Biochemist: The target is a DUF1971 domain-containing protein from Qipengyuania mesophila: MNAARLETYRTIGPFDERTLPQGLLKEHRLKAGCWGRLDMIAGEVLLVWDDGNGAPVRLGEGDIAVIPPARPHHLEPQCAFSLSIAFQHQF

The starting binder is an antibody Fv: VH: QVQLVESGGGVVQPGRSLRLSCAASGFTFSNLDMHWVRQAPGKGLEWVAVMYLDGRHADYVDSVKGRFTISRDNSKNTLYLQMNRLRAEDTAVYYCARDGSDPEEQLLSNYNAGLDVWGQGTTVTVSS VL: DIQMTQSPSSLSASVGDRVTITCRASQGISKDLGWYQQKPGKAPKRLIYAASTLQSGVPSRFSGSGSGTEFTLTISSVQPEDFVTYYCLQNYDFPFTFGGGTKVEIK

Co-folded model of the target and the binder:
């Protein structure tokens, strides 16, 4: 069985505490077929799962998180930060 | 004003091909995934395919895989559906539909909003 | 694939009646459900998205509720232009799938 491949098809950011879209601070989810890759450049945020499954993920400089389609989540900034988001499709 | 206009429908024999087009206007076409949905005469709606905004990735309903190819040309604001080896059961009105997010947060267009704007459809009839 | 079971397939109502249409999903789809209206010979028009969010320009007599597997479209007081067909759509996972439709007929 071949491993799933994710290819980036859109990147947004980088964002800091002043430029981060406010919708990312409230419960939201990626649409069907869309995976998110969050790349922490500086600082720290929490990635919080809003489906009651799993502990919050602490993300600091250099950390990467992958967010699957449709899973409700939001970000909680912990300090001044910088991050980028890549949207990916599985092929 | 957001508008989608389909064209390219017609009457063809089984086994033949048709190419549908959908001309988009009134929004930034390259920011949004686009879909085809069809409706057989007297029947319900059936989702056919999605073309992701990058013009490279697509998903299809099983009944058309290997026969239909969805594509887009972002420089022309146009979505296409190449339909090969057409069958009688492909007879339907074909609608182009936009996968719209909140207009005020187009940066977040990868977040779920559904099929917000539809064209008026183009009719494909496959018969002997 | 996610199956959407829409009920009833048809119903009869008088102007002013309260109408309720239900869709059930074969698995949880969170709130990734839309409601669409289709007049004969016309393209579908979105009424509701995200299960309960009213599309701009849609009359307030339309409302949606539910999450997970069971969803309801309600028309609080049916008007003459509402005697048409309604579909639900799950947009949680591909392939997107529609309910079978509900034809609302004048009594």

Where do they meet?

Structural biologist: Largely at a target loop, where Lys31 forms salt bridges with VH Asp33 and VH Asp99, and Arg29 with VL Asp32. CDR-H2 covers the target's strand residues Glu7, Tyr9 and His89. Binder residues carry VH or VL throughout, and numbering is sequential along each chain. All structures and binding effects here are computed, with no experimental test.

Biochemist: VH Leu53 in CDR-H2 rests against target Tyr9. True or false: L53Q weakens predicted binding.

Structural biologist: False, it strengthens, and this variant becomes the parent. Glutamine keeps the Tyr9 contact, so the gain has no clear explanation, though an amide may suit the polar surroundings.

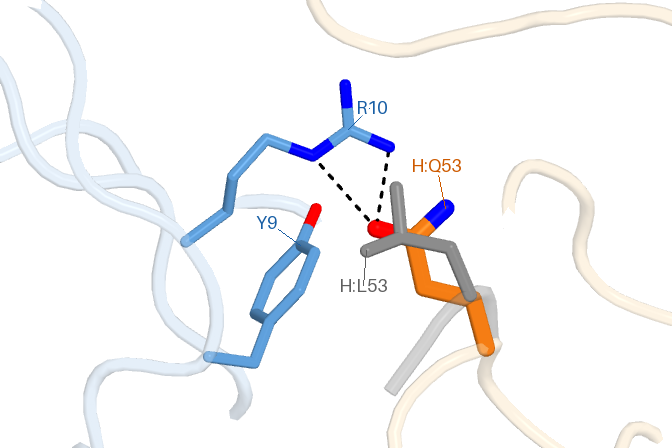
VH L53Q beside target Tyr9 and Arg10, with the old side chain gray, the new one orange and target residues blue. Dashes in these pictures mark polar contacts in a single prediction; the discussion ignores those that don't recur across predictions.

Biochemist: VH Ser101 in CDR-H3 touches target Lys31 and hydrogen-bonds to it through the backbone. If S101E were the only difference from the parent, would binding remain the same?

Structural biologist: No, it is predicted to decrease. Glutamate holds no steady contact, and VH Asp54 leaves Tyr9. The longer side chain may not fit, despite a charge complementary to lysine.

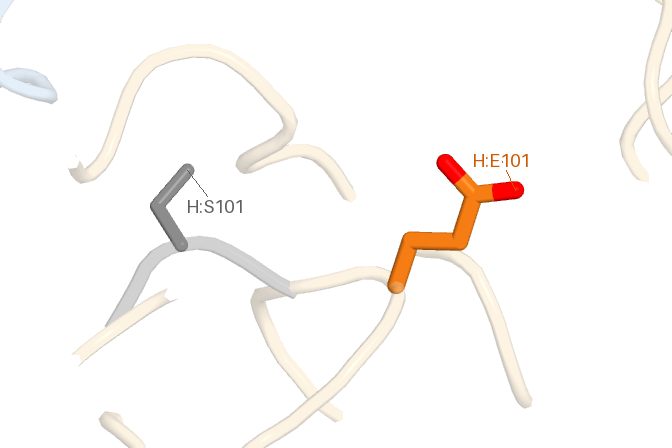
VH S101E, with the old binder laid onto the new pose.

Biochemist: VH Pro103 in CDR-H3 lies against target Phe87. Is predicted binding better after P103T, or not?

Structural biologist: It's worse. Threonine loses that contact, although VH Asp102 gains a salt bridge with Lys31. Proline's ring probably supplies both nonpolar packing and loop shape.

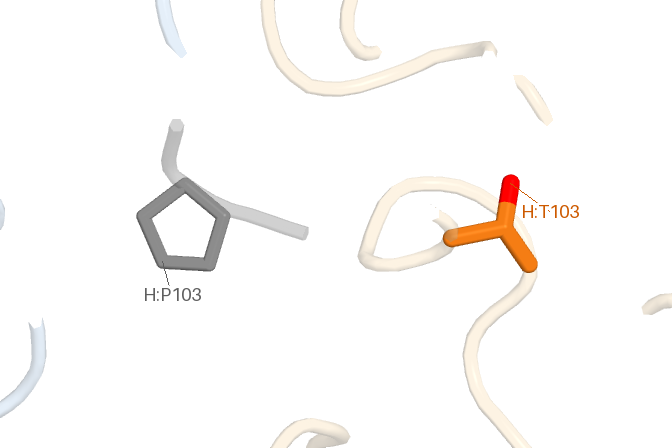
VH P103T, with the old binder superimposed on the new pose.

Biochemist: VH Asp54 touches target Tyr9, and VH Asp102 pairs with target Arg10. Can you tell me whether D54G/D102L damages the interface?

Structural biologist: Yes, predicted binding suffers greatly, and the antibody cannot be placed reliably. A looser CDR-H2 or a lost CDR-H3 salt bridge could be responsible, but the two mutations can't be separated.

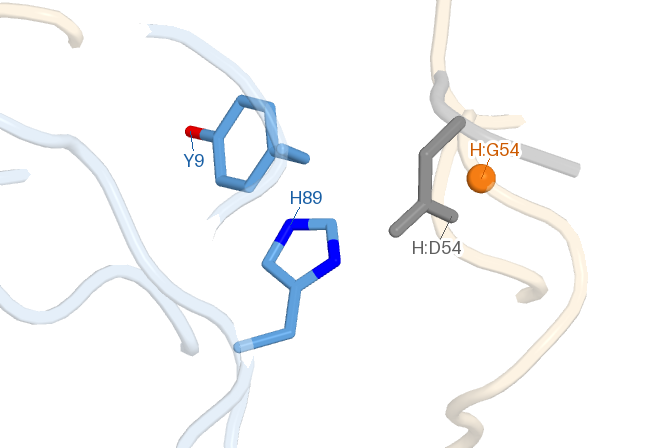
VH D54G with target Tyr9 and His89.

Biochemist: VL Phe96 in CDR-L3 covers target Ala32. If we make F96L, do we lose affinity?

Structural biologist: Yes, computed affinity falls. Leucine makes no lasting contact, perhaps because reaching such a small residue takes the larger ring.

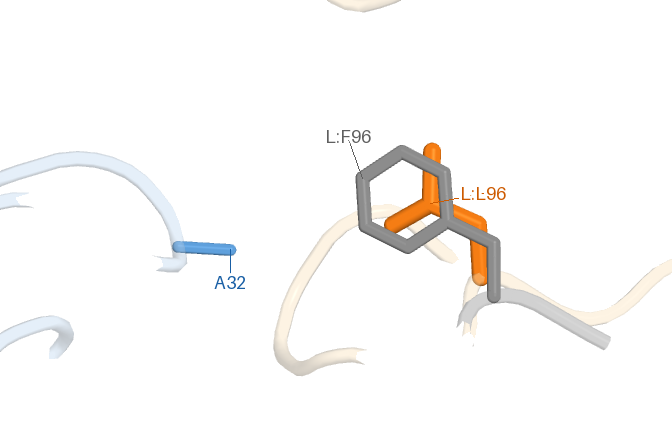
VL F96L with target Ala32.

Biochemist: VH Asn110 in CDR-H3 contacts target Glu27. Does N110Q bring stronger binding than the parent's?

Structural biologist: No, modelled binding weakens. Glutamine instead meets Tyr9, Cys34 and Phe87, with a hydrogen bond between its backbone and Lys31's. That suggests a rearranged loop, but the contacts alone don't explain the loss.

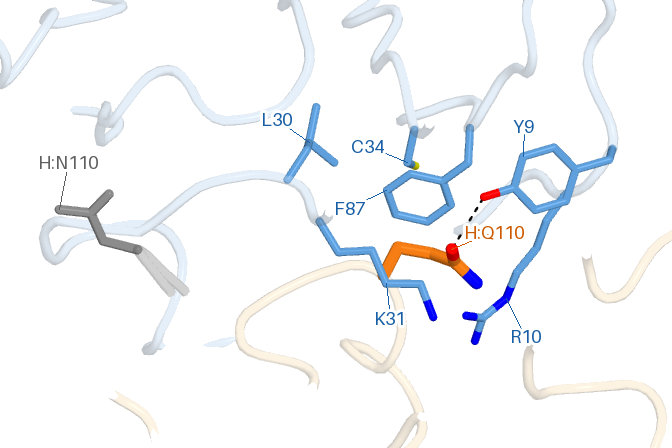
VH N110Q, with the old binder laid onto the new pose, near target Tyr9, Lys31, Cys34 and Phe87.

Biochemist: VH Leu108 in CDR-H3 only grazes target Gly23. True or false: L108K makes a weaker binder.

Structural biologist: False, it is predicted to be stronger, and L108K joins L53Q in the parent. Lysine also just brushes Gly23, but VH Leu107 gains packing against Pro21 and a backbone hydrogen bond with Gly23, while the VH Asn31 backbone bonds to Arg10. Lysine may favor solvent and let its neighbor settle.

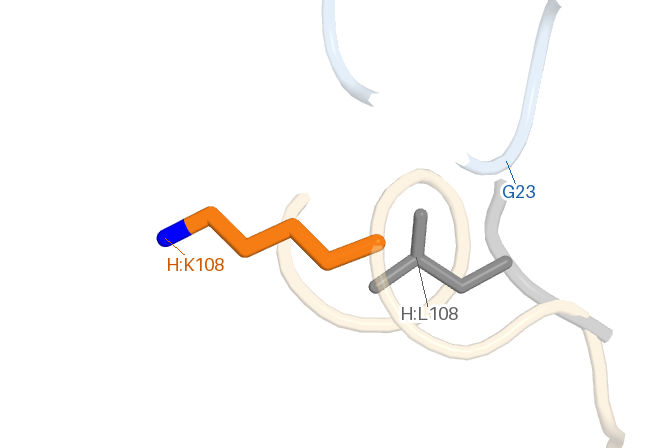
VH L108K with target Gly23.

Biochemist: Back to VH Ser101, with its packing and backbone bond to target Lys31. With S101A as the only difference, would binding stay the same?

Structural biologist: No, it is expected to decrease. Alanine keeps the bond but loses the packing. VH Pro103 shifts from Arg10 to Tyr9, and VH Asn31 and VH Gln53 also release Arg10. Serine's hydroxyl may help position this parent's loop.

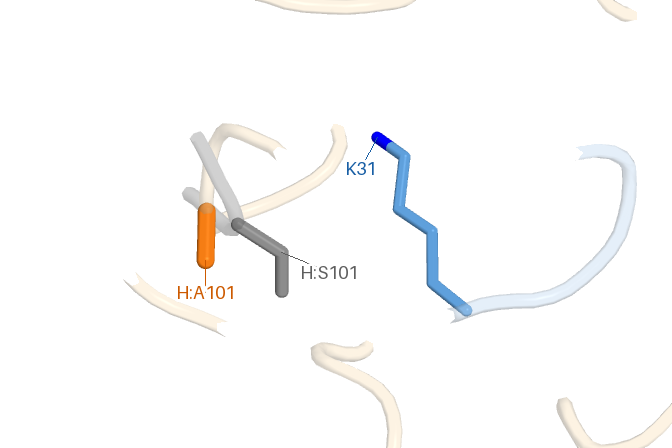
VH S101A with target Lys31.

Biochemist: VL Tyr92 in CDR-L3 sits against target Ala70. Is binding better after Y92F, or not?

Structural biologist: Not better; the prediction is about unchanged, so the parent keeps tyrosine. Phenylalanine still meets Ala70, suggesting the hydroxyl contributes little.

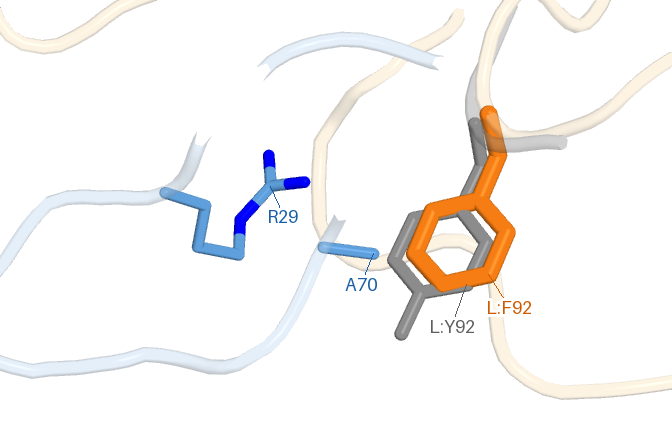
VL Y92F with target Arg29 and Ala70.

Biochemist: VH Leu107 in CDR-H3 nestles among target Pro21, Leu24, His28 and Phe87, its backbone bonded to Gly23's. Can you say whether L107S damages the interface?

Structural biologist: Yes, binding is predicted to suffer. Serine retains only Leu24, and three binder contacts with Arg10 disappear, though VH Tyr111 reaches Arg29. A small polar side chain probably cannot fill this largely hydrophobic patch.

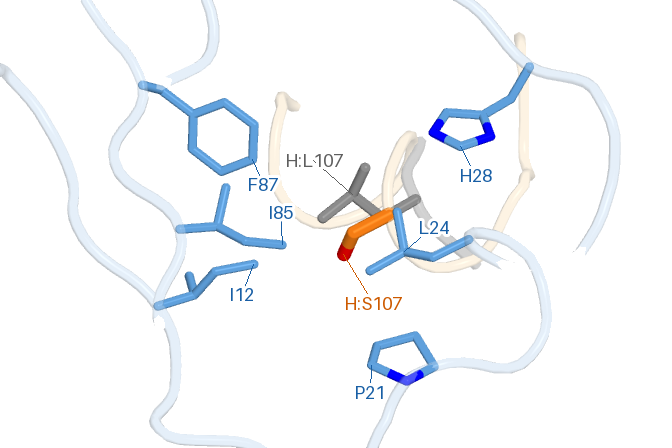
VH L107S with target Pro21, Leu24, His28 and Phe87.

Biochemist: VH Gly100 has no steady target contact, while VH Ser101 touches and bonds to target Lys31. If we make G100P/S101A, do we lose affinity?

Structural biologist: No, we gain predicted affinity, and both mutations enter the parent. Proline makes no stable contact, and alanine keeps the backbone bond. VH Gln106 gains hydrogen bonds to His28 and Lys31, and VH Tyr111 to Arg29's backbone, while Arg10 loses two hydrogen bonds and a salt bridge. Since S101A alone fares worse, proline appears to make the difference, perhaps by stiffening CDR-H3. Whether it helps without alanine is unknown.

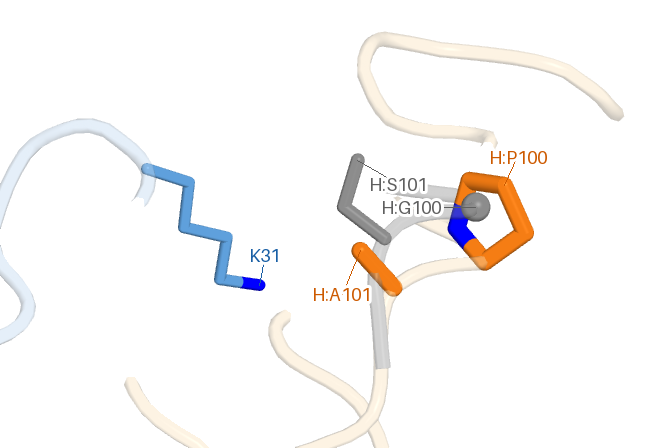
VH G100P/S101A with target Lys31.

Biochemist: VH Ser109 in CDR-H3 skims target Gly23 and Lys26. Does S109G give stronger binding than this parent's?

Structural biologist: No, computed binding weakens. Glycine loses those light contacts, and the hydrogen bonds from VH Gln106 to His28 and VH Tyr111 to Arg29 vanish, although some bonds to Arg10 return. Added flexibility may unsettle the loop.

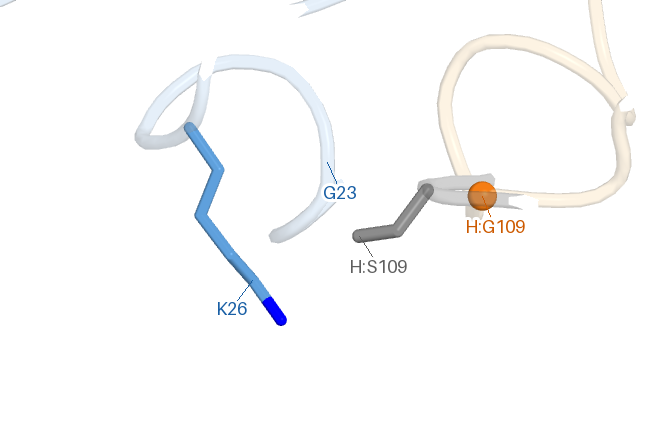
VH S109G with target Gly23 and Lys26.

Biochemist: VH Asn31 in CDR-H1 hardly reaches target Arg10, and VL Tyr92 contacts target Ala70. True or false: VH N31S/VL Y92E weakens binding.

Structural biologist: True, predicted binding is far weaker, with no trustworthy arrangement of the complex. Replacing a packing ring with a charge could be costly, but neither mutation is isolated.

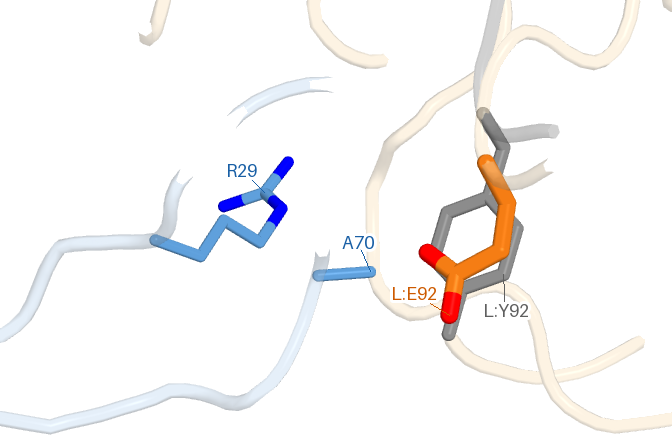
VL Y92E with target Arg29 and Ala70.

Biochemist: VH Asp33 in CDR-H1 forms a salt bridge with target Lys31. If D33E were the only change, would binding remain the same?

Structural biologist: Yes, roughly, in the prediction, and the parent keeps aspartate. Glutamate preserves the bridge while other contacts come and go, so charge seems to matter more than length.

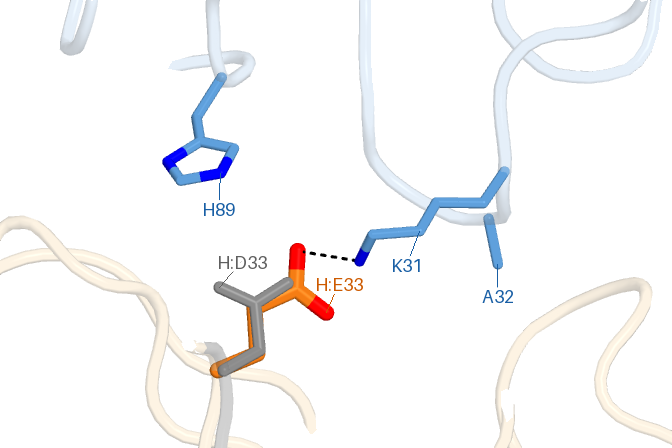
VH D33E with target Lys31, Ala32 and His89.

Biochemist: VL Ser30 in CDR-L1 lies against target Arg29. Is binding better after S30R, or not?

Structural biologist: It's predicted to be far worse. Arginine pairs with Glu27 but also presses its positive charge close to Arg29. The hydrogen bonds from VH Leu107 to Gly23 and VH Tyr111 to Arg29 are lost. Repulsion probably outweighs the new salt bridge.

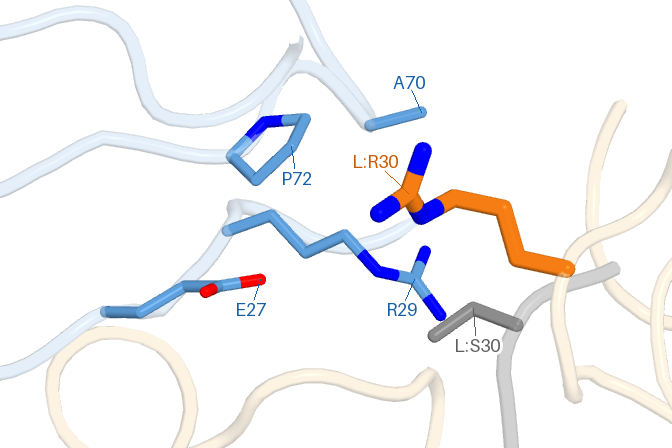
VL S30R with target Glu27 and Arg29.

Biochemist: Which design is best overall?

Structural biologist: VH L53Q/G100P/S101A/L108K, with VL unchanged. It is predicted to bind far better than the start, with moderate confidence in the modelled interface. Its sequence is: VH: QVQLVESGGGVVQPGRSLRLSCAASGFTFSNLDMHWVRQAPGKGLEWVAVMYQDGRHADYVDSVKGRFTISRDNSKNTLYLQMNRLRAEDTAVYYCARDPADPEEQLKSNYNAGLDVWGQGTTVTVSS VL: DIQMTQSPSSLSASVGDRVTITCRASQGISKDLGWYQQKPGKAPKRLIYAASTLQSGVPSRFSGSGSGTEFTLTISSVQPEDFVTYYCLQNYDFPFTFGGGTKVEIK

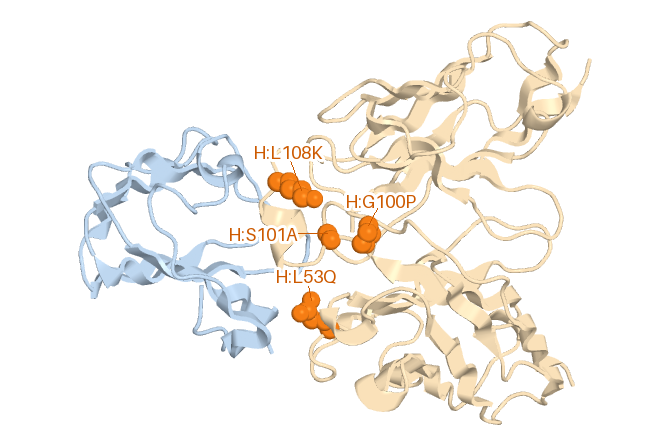
The whole final complex, with the target pale blue, the binder pale orange and side chains that differ from the start as orange spheres.

Biochemist: So what does this target want from a binder?

Structural biologist: The predictions favor acidic partners for its basic residues: VH Asp33 or Glu33 and VH Asp99 for Lys31, VL Asp32 for Arg29, and VH Glu104 for Arg10. They favor nonpolar packing from VH Leu107 and VH Pro103 around Phe87, and aromatic rings at VL 92 and VL 96 against Ala70 and Ala32. VH Tyr52, VH His57 and VL Phe94 add ring contacts, though no variant probes them.

They also favor glutamine at VH 53, lysine at VH 108, and proline at VH 100 alongside alanine at VH 101, with CDR-H3 hydrogen-bonding along the target's His28 to Lys31 stretch. They argue against shrinking the packing residues, glutamate at VH 101, glycine at VH 109, glutamine at VH 110, and a positive charge beside target Arg29.